# Editing a minibinder against a bacterial peptidase S58 family protein

The target was a bacterial peptidase S58 family protein.

Target sequence: MSIFPIVPTAVIFDLGVGDPKVRPDALMGYRACLNASVEVEEGSVGAGTGATVGKLFELERAMKGGLGTWSVKGPEGVVVGALVVVNAFGDVIDWRTGRQIAGLRDEKGKGLISTSEMLKQGVKKQRFGLFSQNTTLGVVATNAQLDKIGVIKLAQMVSGALAQVISPYGTTFDGDIVFALATGKVPMDVNNLAALAEEAVAEAVKRAVVLADGFGVIPAYRDLFS

Starting binder sequence: GVRIAAFSTKFSPKTVVVAFPLMMPAWQKLMKNSDSDEEVEEFSEELEELFAEFFEKLGEDDGASDEEREALRSAFRAFRKSLRS

Backbone model:
Amino acid sequence: MSIFPIVPTAVIFDLGVGDPKVRPDALMGYRACLNASVEVEEGSVGAGTGATVGKLFELERAMKGGLGTWSVKGPEGVVVGALVVVNAFGDVIDWRTGRQIAGLRDEKGKGLISTSEMLKQGVKKQRFGLFSQNTTLGVVATNAQLDKIGVIKLAQMVSGALAQVISPYGTTFDGDIVFALATGKVPMDVNNLAALAEEAVAEAVKRAVVLADGFGVIPAYRDLFS
Amino acid sequence: GVRIAAFSTKFSPKTVVVAFPLMMPAWQKLMKNSDSDEEVEEFSEELEELFAEFFEKLGEDDGASDEEREALRSAFRAFRKSLRS
């Protein structure tokens, strides 16, 4: 059974503001500690501990998901930071290569098969013993200045970026959500910000699965391809 | 000022019940670190608006139980009080 753990988790609002280099561990310490000292590391930690991907056949053929972060610096001192918890019905796609890097495993358990292709062939998710708790959490924070319409659009565009790297995304088995925060004073068009956010989100998703630890229970990327 | 939005491709009561409490400690910390009463009020208004938007959707098509809706309302009320202490 894949159960998304409910843990106190801080979200990074200061990801890379005024600093092009973002250190996940240092920033995660601040973000995790609102009344409790909880470290938020990438991979199989915190809110990412129970995260999995590729669940067409439940956990039996799934891979570990996790928590990932990334930030991207833009012009005029703009920074866009992303934090994702990748816990999805679908598979993870490497944004730069277009290749599936995590998700549904084949019957022998060492190779990958496409969830979308199985669905197109009529395979259905089994209902046996499981409640769907597939929630991918996305957070994007920027030091840009946006009005309300702009930050709403940014959240929508970030969800679109997730759909480029999680396939399928937003299924009837998923309860995915994206938060977007604009906290600063740097003027920038939301479309330019969204391009930066796409890179930040895509890299964070990749790191969430690549850095995950399976702990000998559910294979992680490192268990299959390192 | 501060602006916040959330977006979900598939609305689910369980997503809101899980995701909003996970985010509340971070939002509370951000507010405590602000030196500006105006920023705190703007942020509080943005959160209230966001919550109201999601509550309206909970009452429409997703089949959330009355218990789930009330639990979320209670959590948000408690969070609102914590922002003022």
């Amino acid at each position: 059974m894949s159960i998304f753990p409910i843990v106190p988790t801080a979200v990074i609002f200061d990801l890379g503001v005024g600093d092009p280099k973002v250190r996940p561990d240092a920033l995660m310490g601040y973000r995790a500690c609102l009344n409790a000292s909880v470290e938020v590391e990438e991979g199989s930690v915190g809110a990412g501990t129970g995260a999995t991907v590729g669940k067409l056949f439940e956990l039996e053929r799934a891979m570990k998901g996790g928590l990932g972060t990334w930030s991207v610096k833009g012009p005029e001192g703009v920074v866009v930071g992303a934090l994702v918890v990748v816990n999805a019905f679908g598979d993870v796609i490497d944004w730069r290569t277009g290749r599936q890097i995590a998700g549904l495993r084949d019957e022998k358990g060492k190779g990958l098969i496409s969830t979308s292709e199985m669905l197109k062939q009529g395979v259905k998710k089994q209902r046996f013993g499981l409640f769907s708790q597939n929630t991918t959490l996305g957070v994007v924070a920027t030091n840009a200045q946006l009005d309300k319409i702009g930050v709403i659009k940014l959240a929508q565009m970030v969800s679109g970026a997730l759909a480029q790297v999680i396939s399928p995304y937003g299924t009837t088995f998923d309860g995915d959500i994206v938060f977007a925060l604009a906290t600063g004073k740097v003027p920038m068009d939301v479309n330019n910000l969204a391009a930066l956010a796409e890179e930040a989100v895509a890299e964070a998703v990749k790191r969430a699965v690549v850095l995950a630890d399976g702990f000998g229970v559910i294979p992680a990327y490192r268990d299959l391809f390192s | 000022g501060v602006r916040i939005a959330a977006f979900s491709t598939k609305f689910s009561p369980k997503t809101v019940v899980v995701a909003f409490p996970l985010m509340m400690p971070a939002w509370q910390k951000l507010m405590k670190n602000s030196d500006s009463d105006e920023e705190v009020e703007e942020f509080s208004e943005e959160l209230e608006e966001l919550f109201a938007e999601f509550f309206e959707k909970l009452g429409e098509d997703d089949g959330a139980s009355d218990e789930e809706r009330e639990a979320l309302r209670s959590a948000f009320r408690a969070f609102r009080k914590s922002l003022r202490s």

All structures and binding effects here were computed rather than measured, and could be mistaken.

## p.Ala5Arg, p.Phe7Asp, p.Phe20Ile and p.Asn33Val

For this binder, these four edits were predicted to hinder binding severely. In the starting design, Ala5 and Phe7 on the binder's strand made backbone hydrogen bonds with target Ala180 and Val178. Ala5 also lay against target Val151 and Ile152, and Phe7 against target Ala155, Gln156 and Ser159. The mutant had no reliable pose. Burying two new charges may have been costly, though no edit was isolated. The starting design was kept.

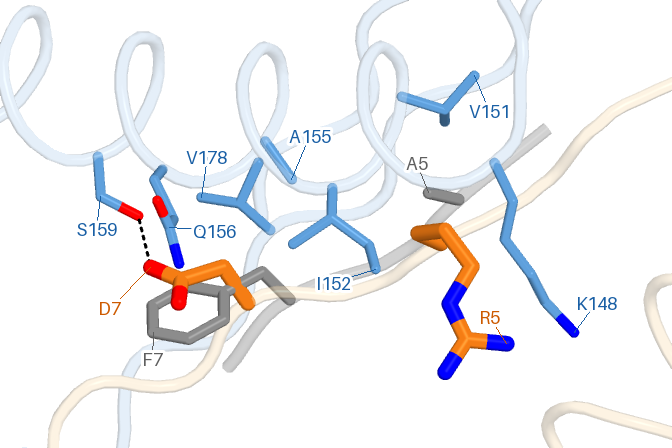
Edits p.Phe7Asp and p.Ala5Arg, with old side chains gray, new ones orange, and target residues including Val151, Ile152 and Gln156 blue. Only one of the repeated predictions is pictured each time, with dashes for its possible hydrogen bonds; the text goes by what most predictions agree on, which may be fewer bonds.

## p.Phe20Tyr

The predicted effect of p.Phe20Tyr on binding, judged against the starting design, was a reduction. Phe20, in the binder's first helix, had rested on target Phe179. Tyrosine held no steady contact, and the binder shifted. The added hydroxyl probably suited this nonpolar spot poorly, and the edit was dropped.

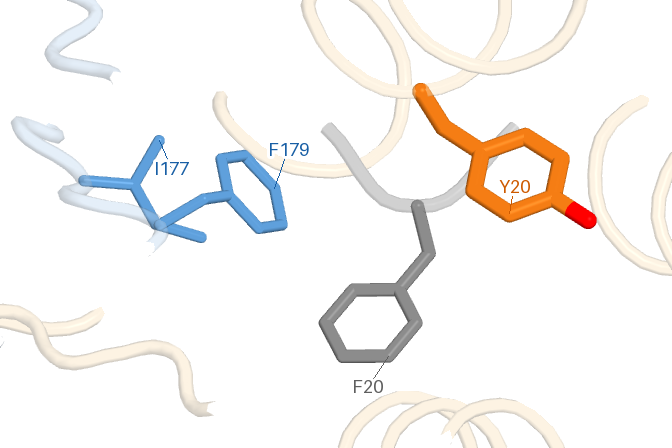
Edit p.Phe20Tyr with target Ile177 and Phe179.

## p.Ile4Val, p.Ala5Ile, p.Lys10Val and p.Leu30Trp

In the mutant with these four edits, predicted target binding was greatly diminished. Binder Ile4 had touched target Leu181, and loop residue Lys10 target Thr172, while Leu30 had no steady partner. No dependable pose emerged to show new contacts. A branched isoleucine at binder position 5 may have crowded target Val151 and Ile152, but the other edits could equally have mattered. None was retained.

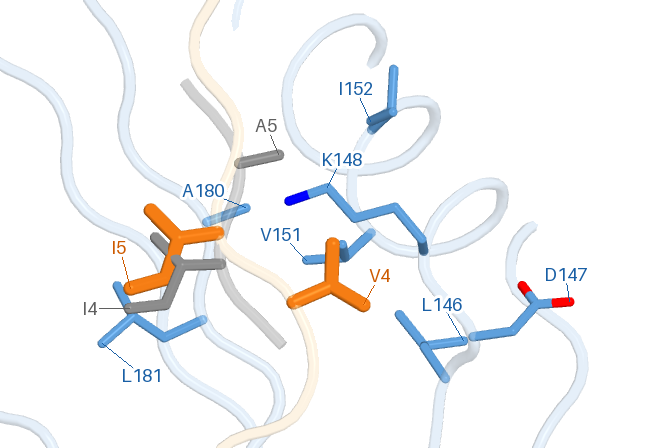
Edits p.Ala5Ile and p.Ile4Val, laid onto the earlier pose, with target Val151, Ile152 and Leu181.

## p.Ile4Lys

For this binder, p.Ile4Lys was predicted to hinder binding greatly. Ile4 on the binder's strand had made a backbone hydrogen bond to target Lys148 and a nonpolar contact with target Leu181. The mutant could not be placed reliably. Lysine can offer the same backbone bond, so the likelier problem was losing a branched hydrophobe or adding positive charge near target Lys148. Isoleucine stayed.

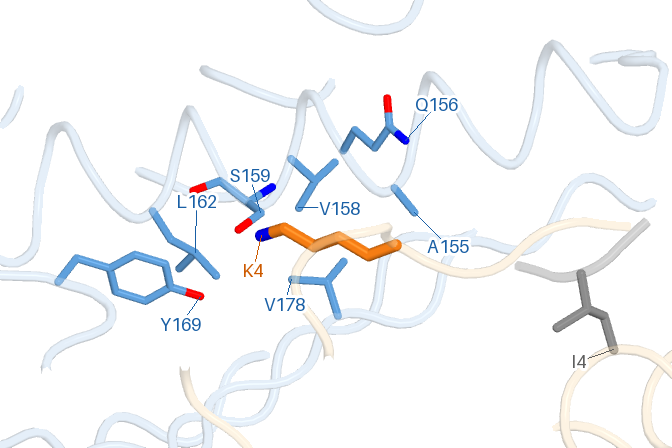
Edit p.Ile4Lys, laid onto the earlier pose, with target Ala155, Gln156, Ser159 and Val178.

## p.Thr15Lys

The computed effect of p.Thr15Lys on binding, relative to the starting design, was a large reduction. Thr15, early in the binder's first helix, had nestled against target Gly175 and Ile177 and hydrogen-bonded to the Gly175 backbone. With lysine there was no trustworthy pose, perhaps because a long, charged side chain did not fit there. The edit was discarded.

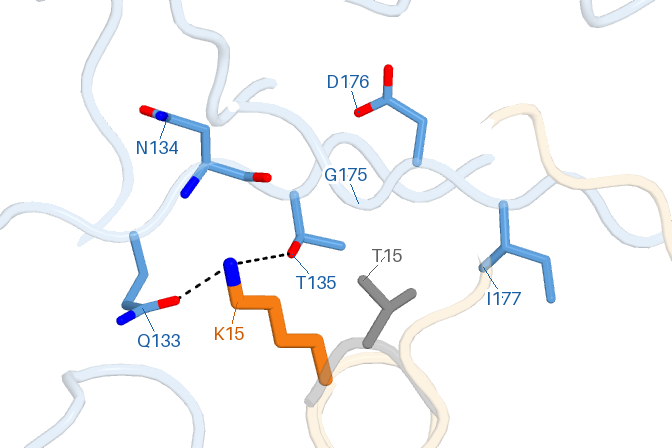
Edit p.Thr15Lys with target Thr135, Gly175, Asp176 and Ile177.

## p.Lys29Phe

In mutant p.Lys29Phe, predicted target binding was greatly enhanced. Lys29, in the binder's first helix, had no steady partner, whereas phenylalanine settled against target Ser71, Val79 and Gly81. These small, uncharged strand residues plausibly left room for a flat ring to bury itself.

The pose also moved. Binder Thr9 left target Tyr169 and formed hydrogen bonds with target Asp176, while binder Thr15 lost its hold on target Gly175. This mutant became the best design so far.

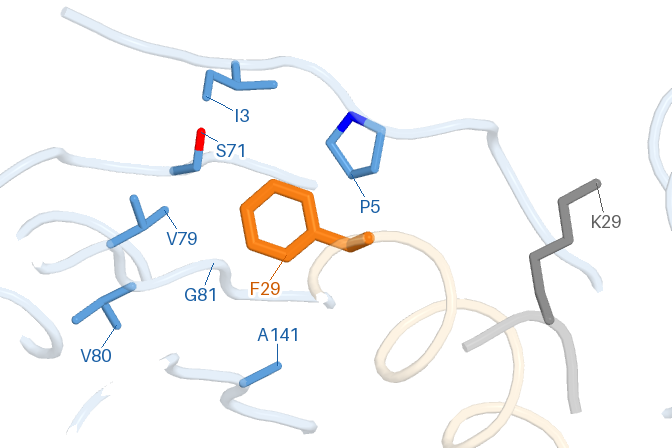
Edit p.Lys29Phe, with the old binder laid onto the new pose, beside target Ser71, Val79 and Gly81.

## p.Ser8Gly, p.Pro21Val, p.Asn33Ile and p.Phe43Leu

Added to the Phe29 binder, these four edits were predicted to hinder binding strongly. Binder Ser8 had hydrogen-bonded to the backbone of target Asp176 and touched Ile177; glycine only grazed both. Shortening binder Phe43 lost its contact with target Leu181. In the shifted pose, binder Ile33 reached target Val79 and binder Val21 brushed target Ile12 and Cys33, apparently too little to compensate. The set was dropped.

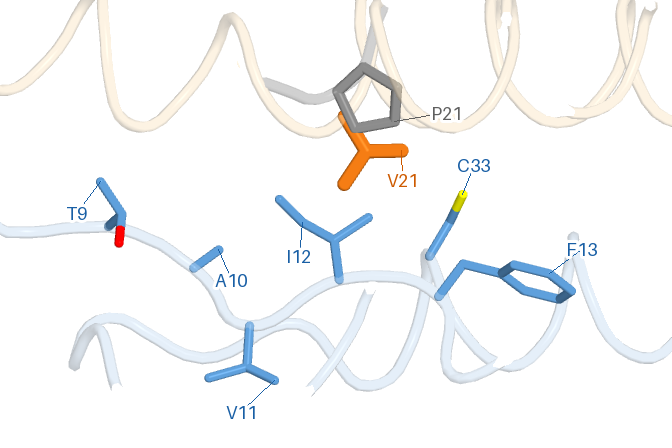
Edit p.Pro21Val with target Val11, Ile12, Phe13 and Cys33.

## p.Ile4Gln, p.Ser8Thr, p.Met24Arg and p.Leu83Tyr

The modelled effect of these four edits on binding, judged against the best design so far, was a large reduction. Binder Met24 and Leu83 had made no steady target contact, whereas Ile4 and Ser8 had gripped the target from the strand and the following loop. No reliable pose remained. Polar glutamine may have suited position 4 as poorly as lysine, but its share could not be separated. None of the edits was kept.

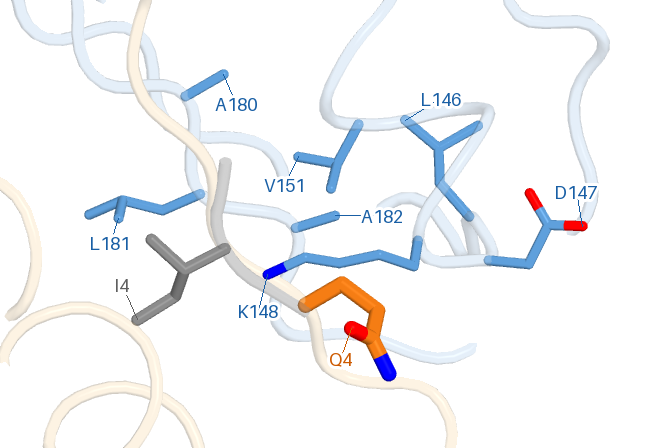
Edit p.Ile4Gln with target Lys148, Val151 and Leu181.

## p.Gln28Lys, p.Asp35Val, p.Phe43Tyr and p.Glu46Lys

With these four edits, predicted target binding was sharply diminished. Glu46, in the binder's second helix, had formed a salt bridge with target Lys148. Lysine removed it and may have introduced repulsion. Binder Tyr43 still met target Leu181, and binder Lys28 and Val35 had no steady partners. As the pose shifted, binder Ile4 lost its hydrogen bond to target Lys148. The charge reversal was a plausible but unisolated cause, and the mutant was set aside.

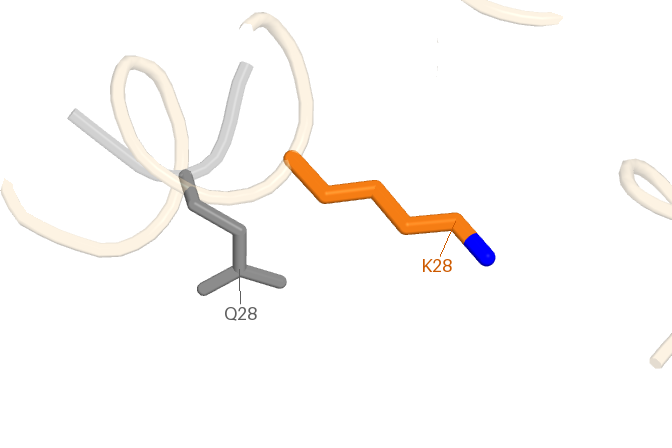
Edit p.Gln28Lys, with the old binder laid onto the new pose and no target residue close enough to draw.

## p.Val2Ile, p.Thr15Val, p.Leu30Trp and p.Val40Leu

For this binder, these four edits were expected to hinder binding severely. In the best design so far, Leu30 of the first helix sat against target Ala141, Thr142, Leu181 and Thr183. Tryptophan lost those contacts, possibly through its bulk. The binder moved, and its Thr9 let go of target Asp176, although binder Ile2 met target Thr183 and binder Val15 stayed against target Thr135 and Ile177. These edits were not carried forward.

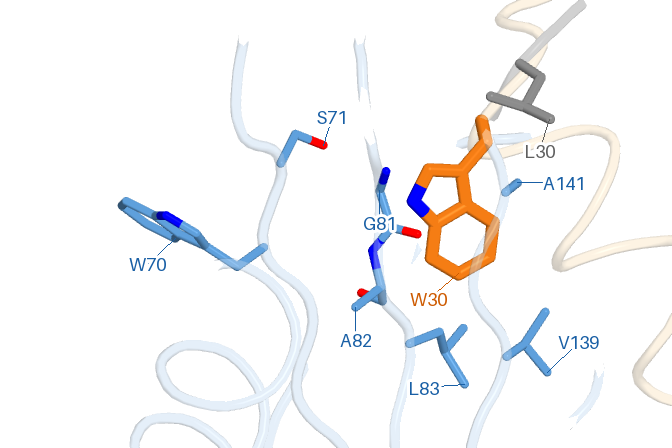
Edit p.Leu30Trp, with the old binder laid onto the new pose, and target Ser71, Leu83, Val139 and Ala141.

## p.Ile4Tyr, p.Ala5Trp, p.Phe7Trp and p.Leu30Tyr

The predicted effect of these four edits on binding, compared with the best design so far, was a steep reduction. Each put a larger aromatic side chain where the binder already met the target, three on the strand and one in the first helix. The mutant found no credible pose. Overcrowding seemed likely, especially where binder Ala5 had faced target Val151 and Ile152. All four were discarded.

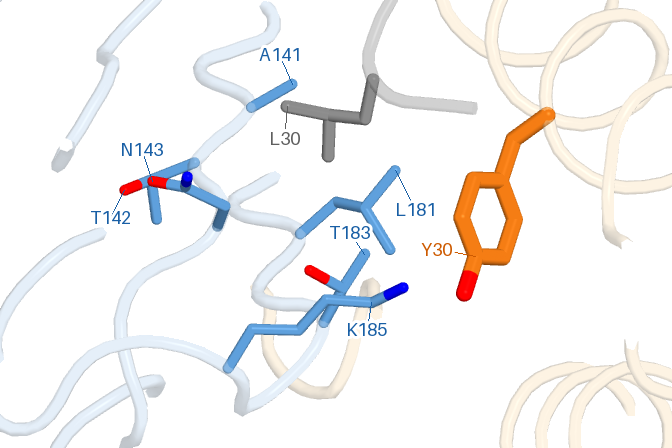
Edit p.Leu30Tyr, laid onto the earlier pose, with target Ala141, Thr142, Leu181 and Thr183.

## p.Phe11Pro, p.Lys14Glu, p.Met24Leu and p.Ala71Leu

In the mutant with these four edits, predicted target binding was enhanced. None of the replaced residues had held a steady target contact. Now Leu24 in the binder's first helix lay against target Ala36, Ser37 and Val38, and Leu71 in its third helix against target Ala26 and Tyr30. Binder Glu14 only skimmed target Asp25, and binder Pro11 had no steady partner.

The pose adjusted, bringing binder Ala19 to target Ile177 but breaking hydrogen bonds between binder Thr9 and target Asp176. Extra nonpolar burial by the leucines could explain the gain, though neither was tested alone. All four edits joined Phe29 in the best design so far.

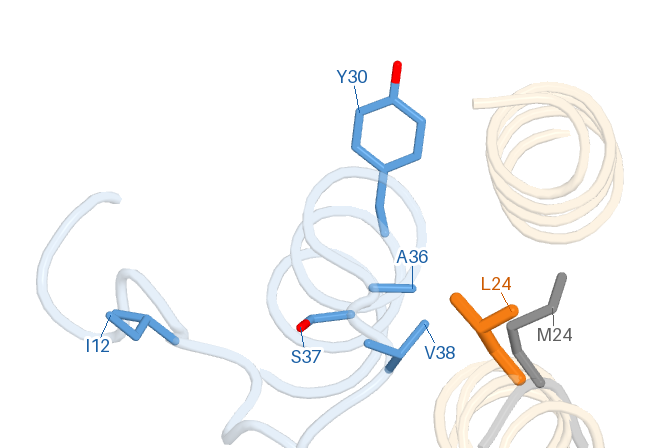
Edit p.Met24Leu with target Ala36, Ser37 and Val38.

## p.Phe7Leu, p.Met23Gln, p.Glu46Asp and p.Leu50Ser

For the updated binder, these four edits were predicted to hinder binding greatly. Binder Met23 had covered target Val139, Phe179 and Leu181, and binder Leu50 had also touched Phe179. Polar replacements probably suited that greasy surface badly. The other edits shortened binder Phe7, beside target Ala155, and binder Glu46, the partner of target Lys148. No dependable pose remained, the causes could not be separated, and the set was dropped.

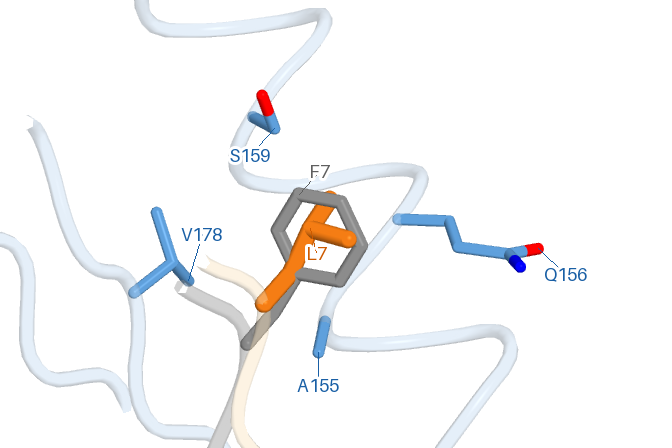
Edit p.Phe7Leu with target Ala155, Gln156, Ser159 and Val178.

## p.Leu30Gln

The computed effect of p.Leu30Gln on binding, judged against the best design so far, was a large reduction. Binder Leu30 had fitted among target Ala141, Thr142, Asn143, Leu181 and Thr183. Glutamine kept none of these contacts, and as the pose shifted binder Met23 left target Val139. Glutamine is close to leucine in size, so the site appeared to need nonpolar character. Leucine stayed.

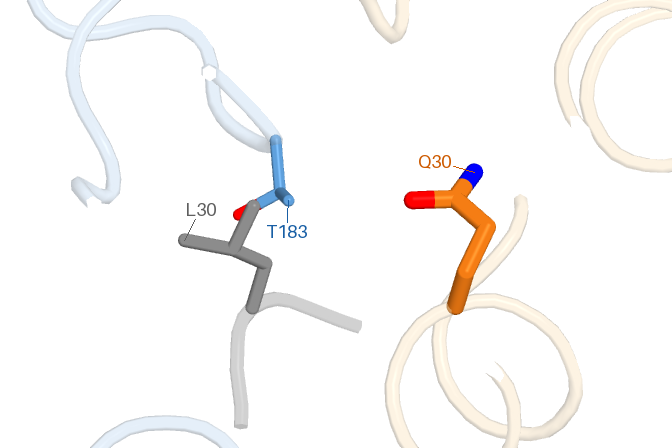
Edit p.Leu30Gln, with the old binder laid onto the new pose, and target Thr183.

## p.Lys10Gly

In mutant p.Lys10Gly, modelled target binding was greatly diminished. Lys10, in the loop after the binder's strand, had hydrogen-bonded to the backbone of target Thr172. Glycine merely brushed target Asp174, Gly175 and Asp176. Binder Val18 and Ala19 also lost contact with target Leu137 and Ile177, respectively. The missing bond and a floppier loop may have outweighed new contacts with target Ala26 and the Asp176 backbone. Lysine was retained.

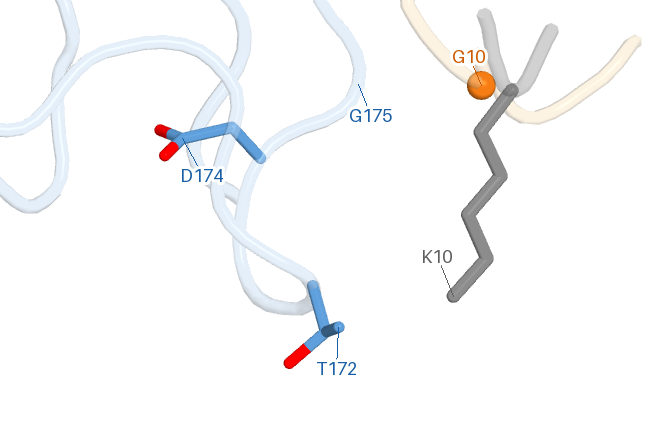
Edit p.Lys10Gly with target Thr172, Asp174 and Gly175.

## p.Phe7Glu

For this binder, p.Phe7Glu was predicted to hinder binding. Glutamate preserved the strand's backbone pairing with target Val178 and still touched target Ala155 and Gln156, but no longer reached Ser159. Binder Ser8 lost its hydrogen bond to target Asp176, while binder Thr9 gained bonds there. The ring presumably covered the target helix better than a carboxylate, which is costly to remove from water. Phenylalanine stayed.

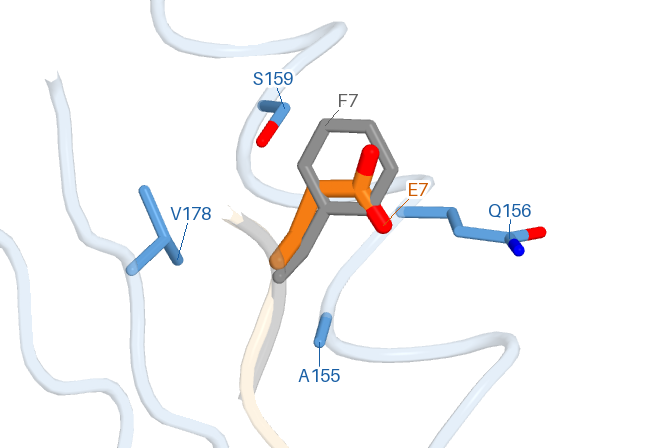
Edit p.Phe7Glu with target Ala155, Gln156, Ser159 and Val178.

## p.Glu14Phe, p.Trp27Pro, p.Phe29Leu and p.Phe43His

The predicted effect of these four edits on binding, against the best design so far, was a large reduction. Binder Trp27 and Phe43 had both touched target Leu181, and binder Phe29 had lain against target Ile6, Ser71, Val79 and Gly81; Glu14 had hardly engaged the target. The mutant could not be positioned reliably. Proline may have disrupted the binder's first helix, compounding the changes to aromatic contacts, but no edit was isolated. None was kept.

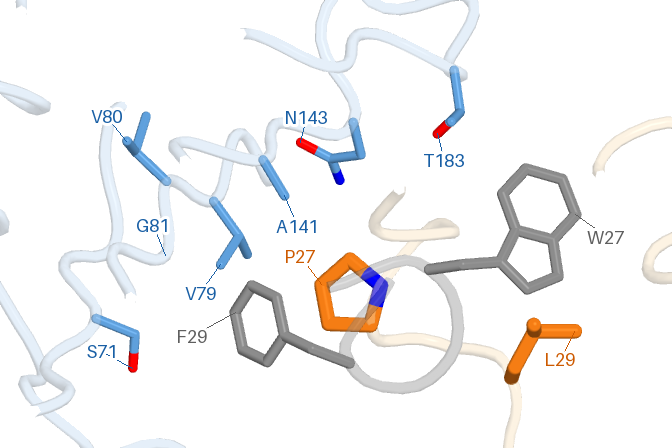
Edits p.Phe29Leu and p.Trp27Pro, laid onto the earlier pose, with target Ser71, Val79, Gly81 and Thr183.

## The resulting design and what the predictions favor

The best design overall carried p.Phe11Pro, p.Lys14Glu, p.Met24Leu, p.Lys29Phe and p.Ala71Leu. It was predicted to bind far better than the starting design, with a well-defined modelled interface.

Final binder sequence: GVRIAAFSTKPSPETVVVAFPLMLPAWQFLMKNSDSDEEVEEFSEELEELFAEFFEKLGEDDGASDEERELLRSAFRAFRKSLRS

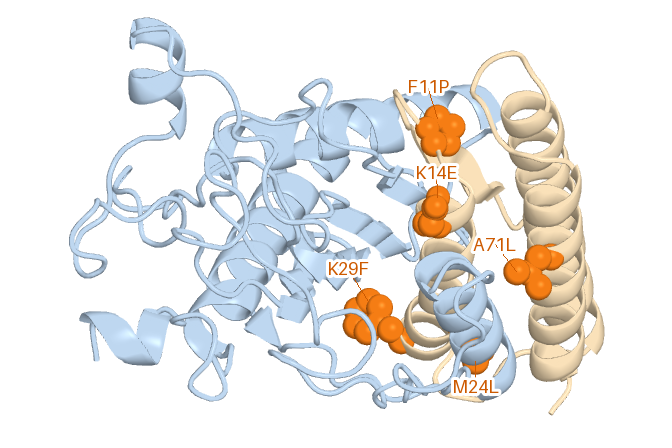
The whole final complex, with the target pale blue, the binder pale orange and side chains that differ from the start as orange spheres.

The predictions favored a binder strand whose Arg3, Ala5 and Phe7 paired through the backbone with target Ala182, Ala180 and Val178. Along that strand they preferred hydrophobic Ile4, aromatic Phe7 and, judging only from combined edits, small Ala5. Around it, the favored design kept polar links from binder Ser8, Lys10 and Glu46 to target Asp176, Thr172 and Lys148, respectively, though only Lys10 was tested alone.

The binder's helices did best with largely nonpolar faces: compact Thr15 beside target Ile177; Phe20, Met23 and Leu50 over target Phe179; and Trp27, Leu30 and Phe43 around target Leu181. The clearest gain came from an aromatic ring at binder position 29, against target Ser71, Val79 and Gly81. Leucines at binder positions 24 and 71 widened the interface as part of a favorable group.

The predictions argued against charge at binder positions 4 and 7, lysine at 15, added polarity at 20 or 30, and glycine at 10. Less directly, they discouraged bulky residues at 5 or 30, proline at 27, and a positive charge facing target Lys148.